The binder covered a largely hydrophobic face of coenzyme PQQ synthesis protein D (PqqD), formed by neighboring helices and bordered by loops and charged side chains. It was a 64-residue minibinder that reached this surface with its first and third helices. The structures and outcomes here all came from computation, so every effect on binding is a plausible guess and none was measured.

Target sequence: MKMIDITDRLNFEENSCLIIKGKEIEVNSDAPSMLKVLQFMSGDAGAKEVNEAYETLFPEESREKLAKLKLSFDDLIVVIKAAVELITGEKQEKE

Starting binder: SEEEEARKIKEVYEEALRELRKNGKEEMAEDIEKMYKKFLETGEIANFMYRLLETILDLVEERQ

Co-folded model of the target and the binder:
């Protein structure tokens, strides 16, 4: 069962969520979280900064779900990119 | 405000550009420069913020 359900991303009135293996993973979509992530991430960023971005973008419940998936570092980067895309898509729609 | 966000975005952009060139990633640096110029023309802060973070994450991924 898969797995590119763009329509549901457009309907997030309350919380924004990613869908991963059918699980809903809530994302912190508030403006302070995005600016904070941007401030962690710089051209000199490494694994520590990626982890800080991860902890900022995903509430504890979401991180528990993601931990059970045993994601590689590369997969975690894909997940973070998807979360950022979700949040920025919401801002573009609002105008 | 959008002006404050744009200023912070510029600071992060300049640092990312410097790191990309330091690491020999000239094609990525040129791509992000083009996208920054488009941001200045269109004012689409959120779109460039995403592109910038994506570029930085690509750099991190490559260094792992």
């Amino acid at each position: 069962m898969k797995m590119i359900d763009i329509t549901d991303r457009l309907n997030f009135e309350e919380n924004s969520c990613l869908i991963i293996k059918g699980k809903e993973i809530e994302v912190n979509s508030d403006a302070p979280s995005m600016l904070k992530v941007l401030q962690f991430m710089s051209g000199d960023a490494g694994a520590k900064e990626v982890n800080e971005a991860y902890e900022t973008l995903f509430p504890e419940e979401s991180r528990e779900k993601l931990a059970k998936l045993k994601l590689s570092f590369d997969d975690l980067i894909v997940v973070i990119k998807a979360a950022v895309e979700l949040i920025t898509g919401e801002k573009q729609e609002k105008e | 405000s959008e002006e404050e966000e744009a200023r912070k975005i510029k600071e992060v952009y300049e640092e990312a550009l410097r790191e990309l060139r330091k690491n020999g990633k000239e094609e990525m640096a040129e791509d992000i420069e083009k996208m920054y110029k488009k941001f200045l023309e269109t004012g689409e802060i959120a779109n460039f913020m995403y592109r910038l973070l994506e570029t930085i994450l690509d750099l991190v991924e490559e260094r792992q």

Edits were always made to the binder, and each design was built on and compared with the running best, initially the starting sequence.

## Design 1

E54->M replaced a helix 3 glutamate that only grazed target K81. The edit was predicted to be advantageous and was carried forward. Methionine packed against K81, probably because its flexible, nonpolar side chain suited the hydrocarbon stem of the lysine.

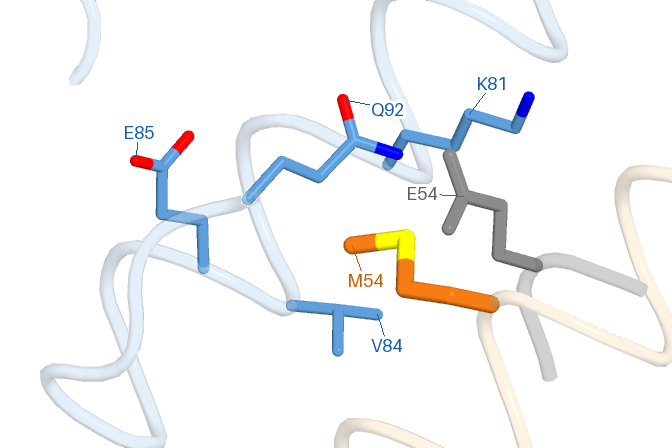
E54->M near target K81, V84, E85 and Q92, with the old side chain gray, the new one orange and target residues blue. Dashes in these pictures mark polar contacts in a single prediction; the text follows the consensus of the predictions, so the two can differ.

## Design 2

R51->E reversed the charge of a helix 3 residue that formed a salt bridge with target E93. The prediction was that this would be damaging. Glutamate found no steady partner, and trading attraction to E93 for possible repulsion likely explained the loss.

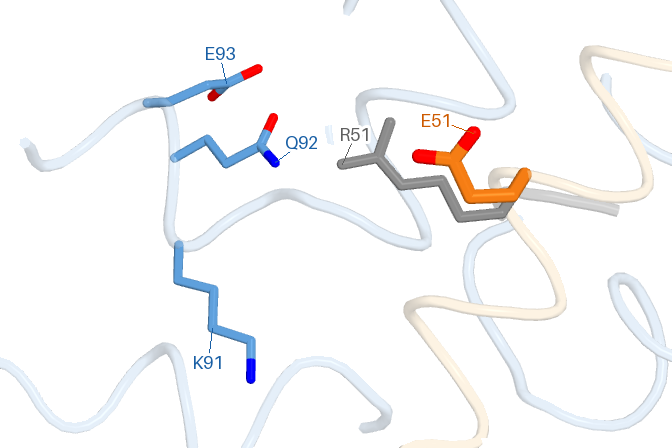
R51->E with target K91, Q92 and E93.

## Design 3

L53->I altered a helix 3 leucine lying against target M34, V37, L38, M41 and V84. It was predicted to be tolerated, with no clear gain, and was not kept. Isoleucine held V37, L38 and V84 but lost the methionines, apparently still covering enough of this hydrophobic patch.

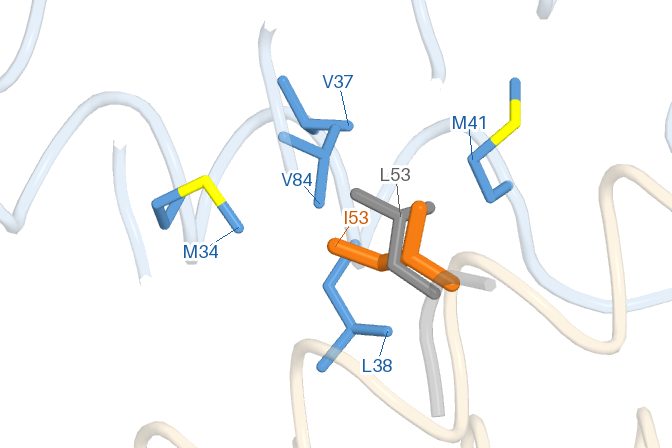
L53->I among target M34, V37, L38, M41 and V84.

## Design 4

K8->I + V12->A + E19->N reworked helix 1. On the target, K8 had touched L35, V12 had touched L38, Q39 and S42, and E19 had lain against G43 and the like-charged D44. The combination was predicted to be highly advantageous and became the running best.

I8 packed on target L35 and Q39, A12 retained only L38, and N19 hydrogen-bonded to the backbone of G43. A more hydrophobic partner for L35 and relief of repulsion at D44 were both plausible causes, but no edit was tested alone.

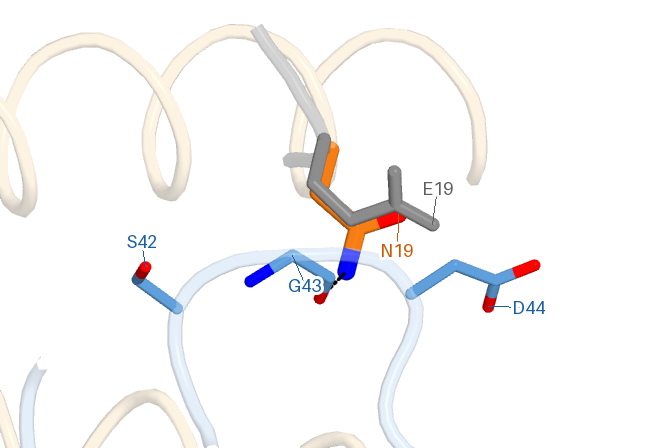
E19->N beside target S42, G43 and D44.

## Design 5

A16->S + L52->V + L53->I changed an alanine skimming target S42, a leucine on target L38, and the leucine in the hydrophobic patch. The set was predicted to be neutral and was left behind. S16 made a backbone-to-backbone hydrogen bond with S42, V52 touched L38 and S42, and I53 exchanged target M34 for M41. Binder A46 lost target K91 and Q92, so gains and losses may have cancelled.

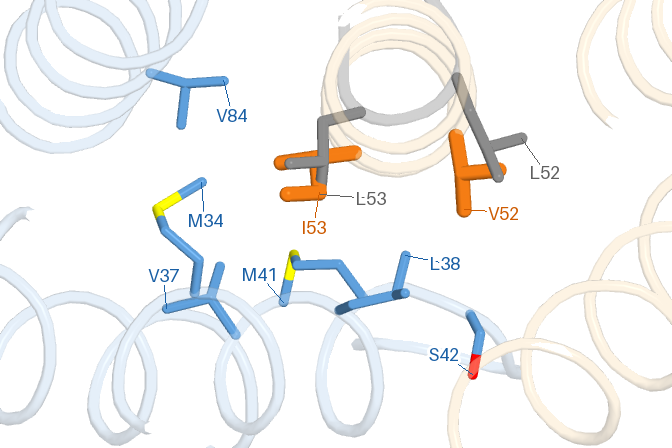
L52->V and L53->I with target M34, V37, L38, M41, S42 and V84.

## Design 6

N19->R replaced the asparagine bonded to the backbone of target G43. This was predicted to be damaging. Arginine kept that bond and reached target D44, though without a salt bridge. Binder I8 and I56 lost contacts with target L35 and S42 respectively, suggesting that the longer side chain disturbed the fit elsewhere.

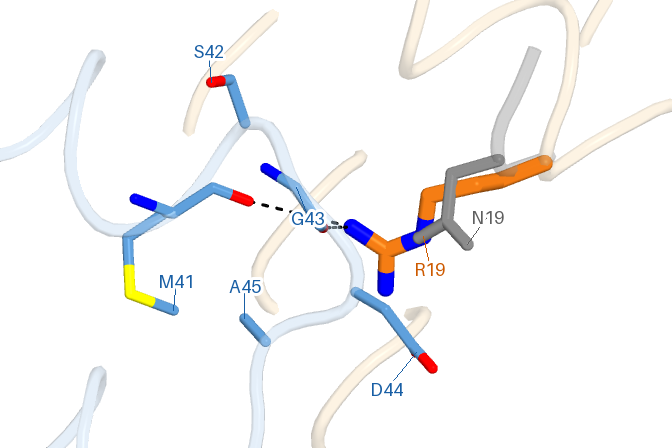
N19->R along target M41, S42, G43, D44 and A45.

## Design 7

D58->W exchanged the helix 3 aspartate that formed a salt bridge with target K81. The predicted effect was severely damaging. Tryptophan hardly reached K81, and binder N19 lost its bond to target G43. A large ring was evidently a poor substitute for a charge pair.

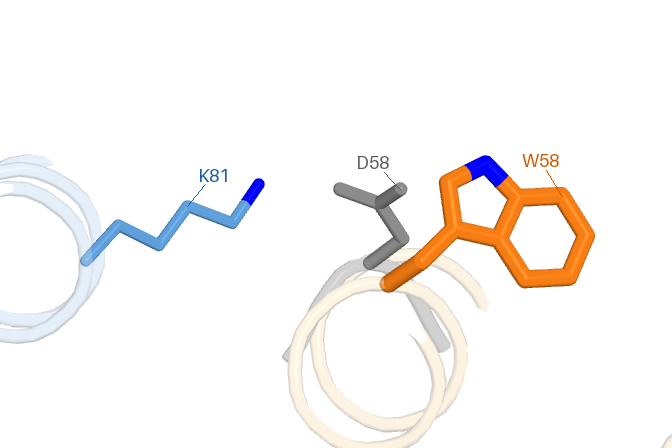
D58->W next to target K81.

## Design 8

Y50->Q changed a helix 3 tyrosine resting on target E85 and T88. It was predicted to be tolerated, leaving the running best in place. Glutamine packed on T88 and hydrogen-bonded to it, while binder M54 picked up target V84 and E85, perhaps compensating for the missing ring.

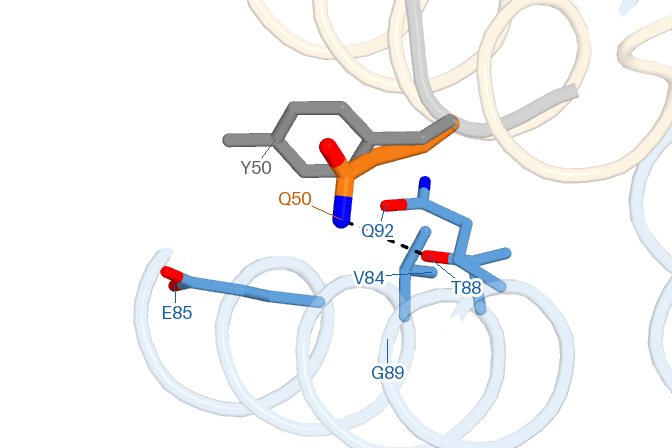
Y50->Q with target V84, E85, T88, G89 and Q92.

## Design 9

Y50->K revisited that tyrosine on target E85 and T88. Lysine was predicted to be damaging. It packed on target V84 and T88 but formed no salt bridge with E85. With neither tyrosine's broad ring nor glutamine's hydrogen bond, it may have brought an unpaired charge to a partly nonpolar spot.

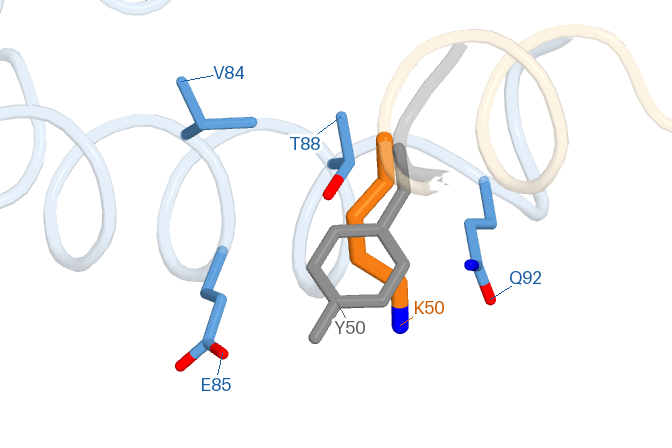
Y50->K with target V84, E85, T88 and Q92.

## Design 10

A46->N + I56->G + E61->A spanned helix 3. A46 had touched target K91 and Q92 and bonded through its backbone to E95. I56 had packed on target M41 and S42, and E61 had touched target I77 and paired with K81. Together the edits were predicted to be neutral and were not retained.

N46 hydrogen-bonded to the backbone of target T88, while G56 and A61 only brushed M41 and I77, respectively. New hydrogen bonds, including one from binder N47 to target E90, may have offset the lost packing and salt bridge.

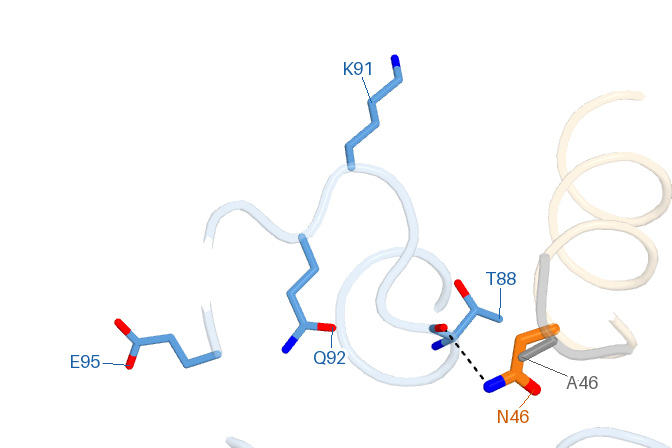
A46->N near target T88, K91, Q92 and E95.

## Design 11

V60->A shortened a helix 3 valine in light contact with target M41, A45, V50 and I77. The edit was predicted to be damaging. Alanine made similarly faint contacts, with target F73 replacing I77. The contacts explained little, though valine may have filled this nonpolar space more fully.

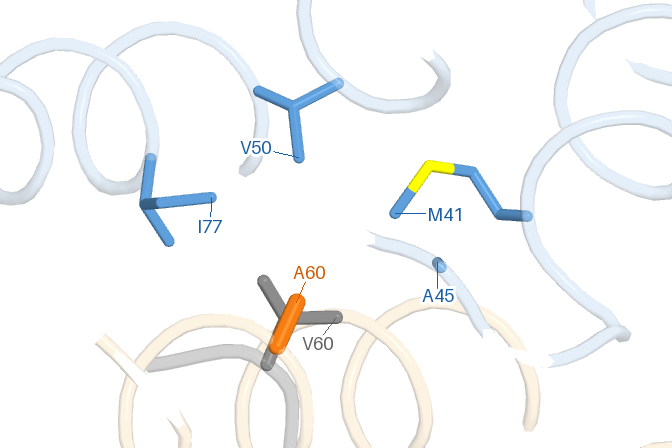
V60->A among target M41, A45, V50 and I77.

## Design 12

A46->N + L52->V + I56->G combined earlier edits. On the target, A46 had met K91, Q92 and E95, L52 had met L38, and I56 had met M41 and S42. This grouping was predicted to be advantageous and became the running best.

N46 again bonded to the backbone of target T88, V52 touched L38 and S42, and G56 skimmed M41. Binder I9, F48 and M49 gained contacts with target L35, L38 and T88, respectively, as though smaller side chains let the surfaces settle together. Unlike design 10, this one kept binder E61 and included V52, so neither difference could take sole credit.

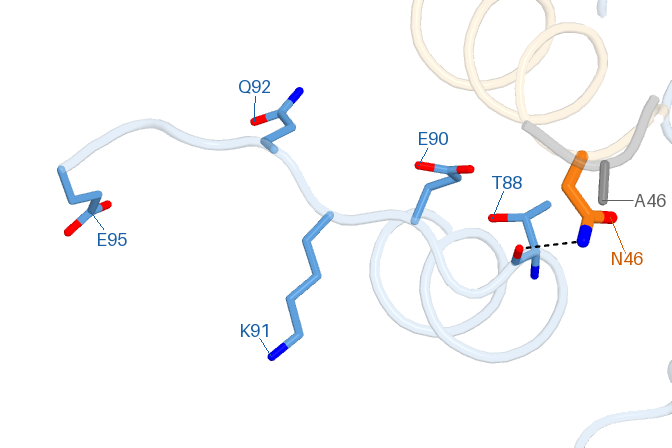
A46->N with target T88, E90, K91, Q92 and E95.

## Design 13

L53->I returned, with the leucine now packed on target V37, L38, M41 and V84. Here it was predicted to be advantageous, and it was carried forward. Isoleucine kept the same partners, so its contacts did not explain the gain. Its branched shape may have fitted better once the neighboring binder positions 52 and 56 had shrunk, a reminder that an edit's value can depend on its surroundings.

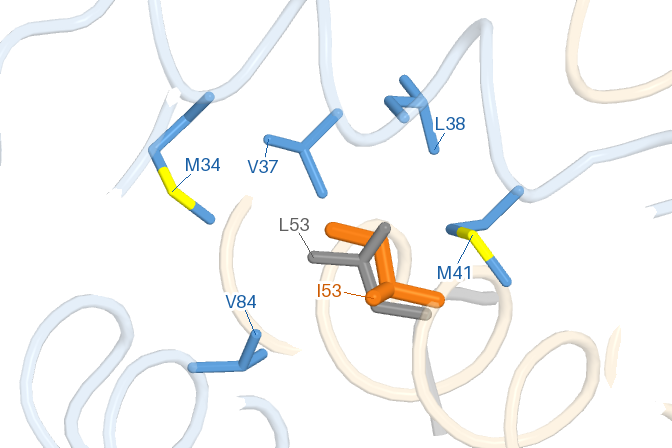
L53->I against target M34, V37, L38, M41 and V84.

## Design 14

L57->Y enlarged a helix 3 leucine nestled among target M41, I77, I80 and K81. The change was predicted to be damaging. Tyrosine kept those partners and even reached target V50, but its rigid ring and polar hydroxyl probably suited the hydrophobic site less well than leucine.

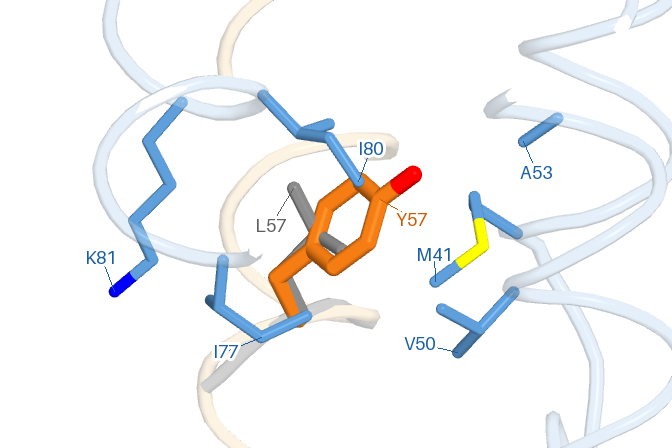
L57->Y with target M41, V50, A53, I77, I80 and K81.

## Design 15

M49->K substituted a helix 3 methionine that packed on target M34. A damaging effect was predicted. Lysine made only glancing contact with target M34 and L38, presumably because these nonpolar residues offered its charge no partner.

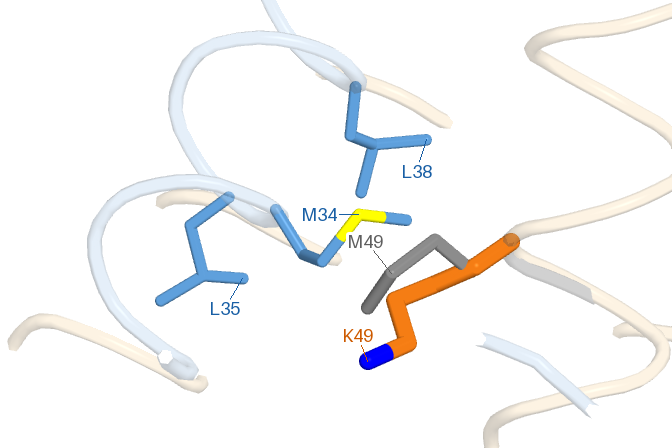
M49->K beside target M34, L35 and L38.

## Design 16

N19->H + I53->D + E61->A altered the hydrogen bond donor to target G43, the isoleucine on target V37, L38, M41 and V84, and the glutamate on target I77 and K81. The result was predicted to be severely damaging. No reliable bound arrangement emerged, so new contacts could not be read. Burying aspartate in the hydrophobic patch was the likeliest cause, although the edits were not separated.

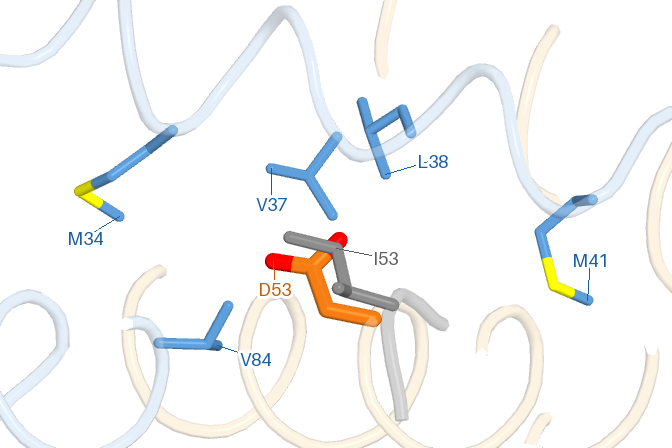
I53->D with target M34, V37, L38, M41 and V84.

## Design 17

N47->E changed a helix 3 asparagine that hydrogen-bonded to target E90. It was predicted to be tolerated and was not adopted. Glutamate still touched E90 but lost the bond and brought like charges together. That this mattered so little suggested a forgiving, perhaps water-exposed, edge.

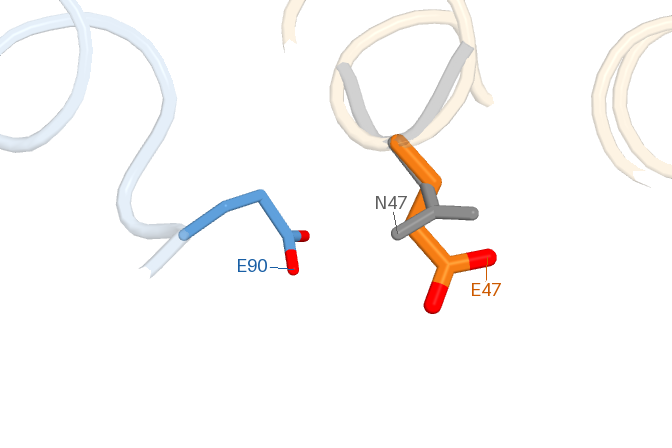
N47->E next to target E90.

## Design 18

N46->L + I53->F + R63->Y replaced the asparagine bonded to target T88, the isoleucine in the hydrophobic patch, and a helix 3 arginine that paired with target D44 and bonded to the backbone of A45. Collectively they were predicted to be damaging.

L46 touched T88 without a hydrogen bond, F53 traded target M41 for T88, and Y63 had no stable partner. Lost polar bonds or the bulkier ring at position 53 could each have contributed.

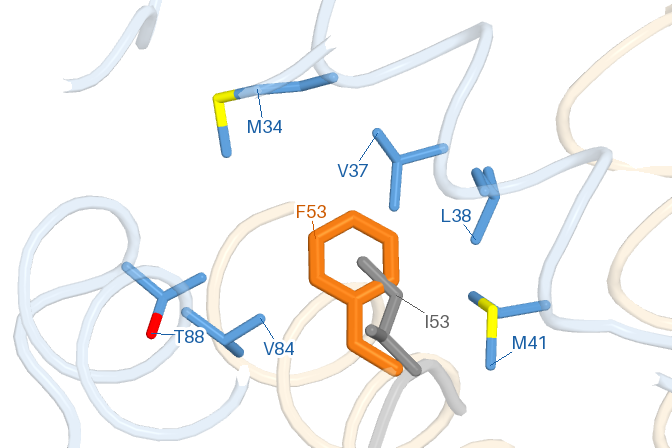
I53->F among target M34, V37, L38, M41, V84 and T88.

## Design 19

I8->F + L57->A + Q64->V changed the isoleucine on target L35 and Q39, the leucine among target M41, I77, I80 and K81, and the terminal glutamine that touched target F73 and bonded to D74. The prediction was for a severely damaging effect, and the binder's placement was too uncertain to assign contacts. Alanine at position 57 may have left a cavity, but the other edits could have shared the blame.

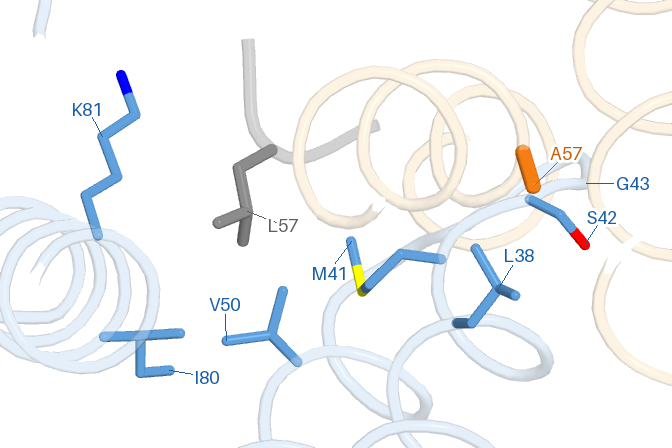
L57->A, laid onto the earlier design's pose, with target L38, M41, S42, G43, V50, I80 and K81.

## What the predictions favored

Design 13 was the overall best, with a confidently modelled interface and a large predicted advantage over the start. It carried K8->I + V12->A + E19->N + A46->N + L52->V + L53->I + E54->M + I56->G.

Final binder: SEEEEARIIKEAYEEALRNLRKNGKEEMAEDIEKMYKKFLETGEINNFMYRVIMTGLDLVEERQ

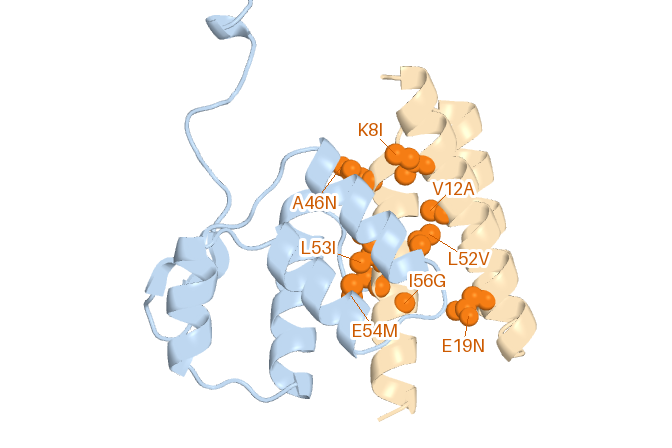
The final complex, with the target pale blue, the binder pale orange and side chains that differ from the start as orange spheres.

The predictions favored medium-sized nonpolar side chains on the target's hydrophobic face. Binder I53 covered target V37, L38, M41 and V84, with binder L57 on target M41, I77 and I80. Binder M49 and M54 met target M34 and K81, respectively, and position 60 did better as valine than alanine. Isoleucine at 8 and smaller residues at 12, 52 and 56 were favored only as parts of combinations.

Around this core, the predictions favored keeping binder D58 opposite target K81 and a positive charge at binder position 51. The best design also placed N19 and N46 against the target backbone at G43 and T88, and R63 against target D44, though their separate contributions remained uncertain. Binder position 47 accepted glutamate, and position 50 accepted tyrosine or glutamine.

The changes to avoid, by these predictions, were lysine at binder positions 49 or 50, arginine at 19, glutamate at 51, tyrosine at 57, tryptophan at 58 and, probably, a buried charge at 53.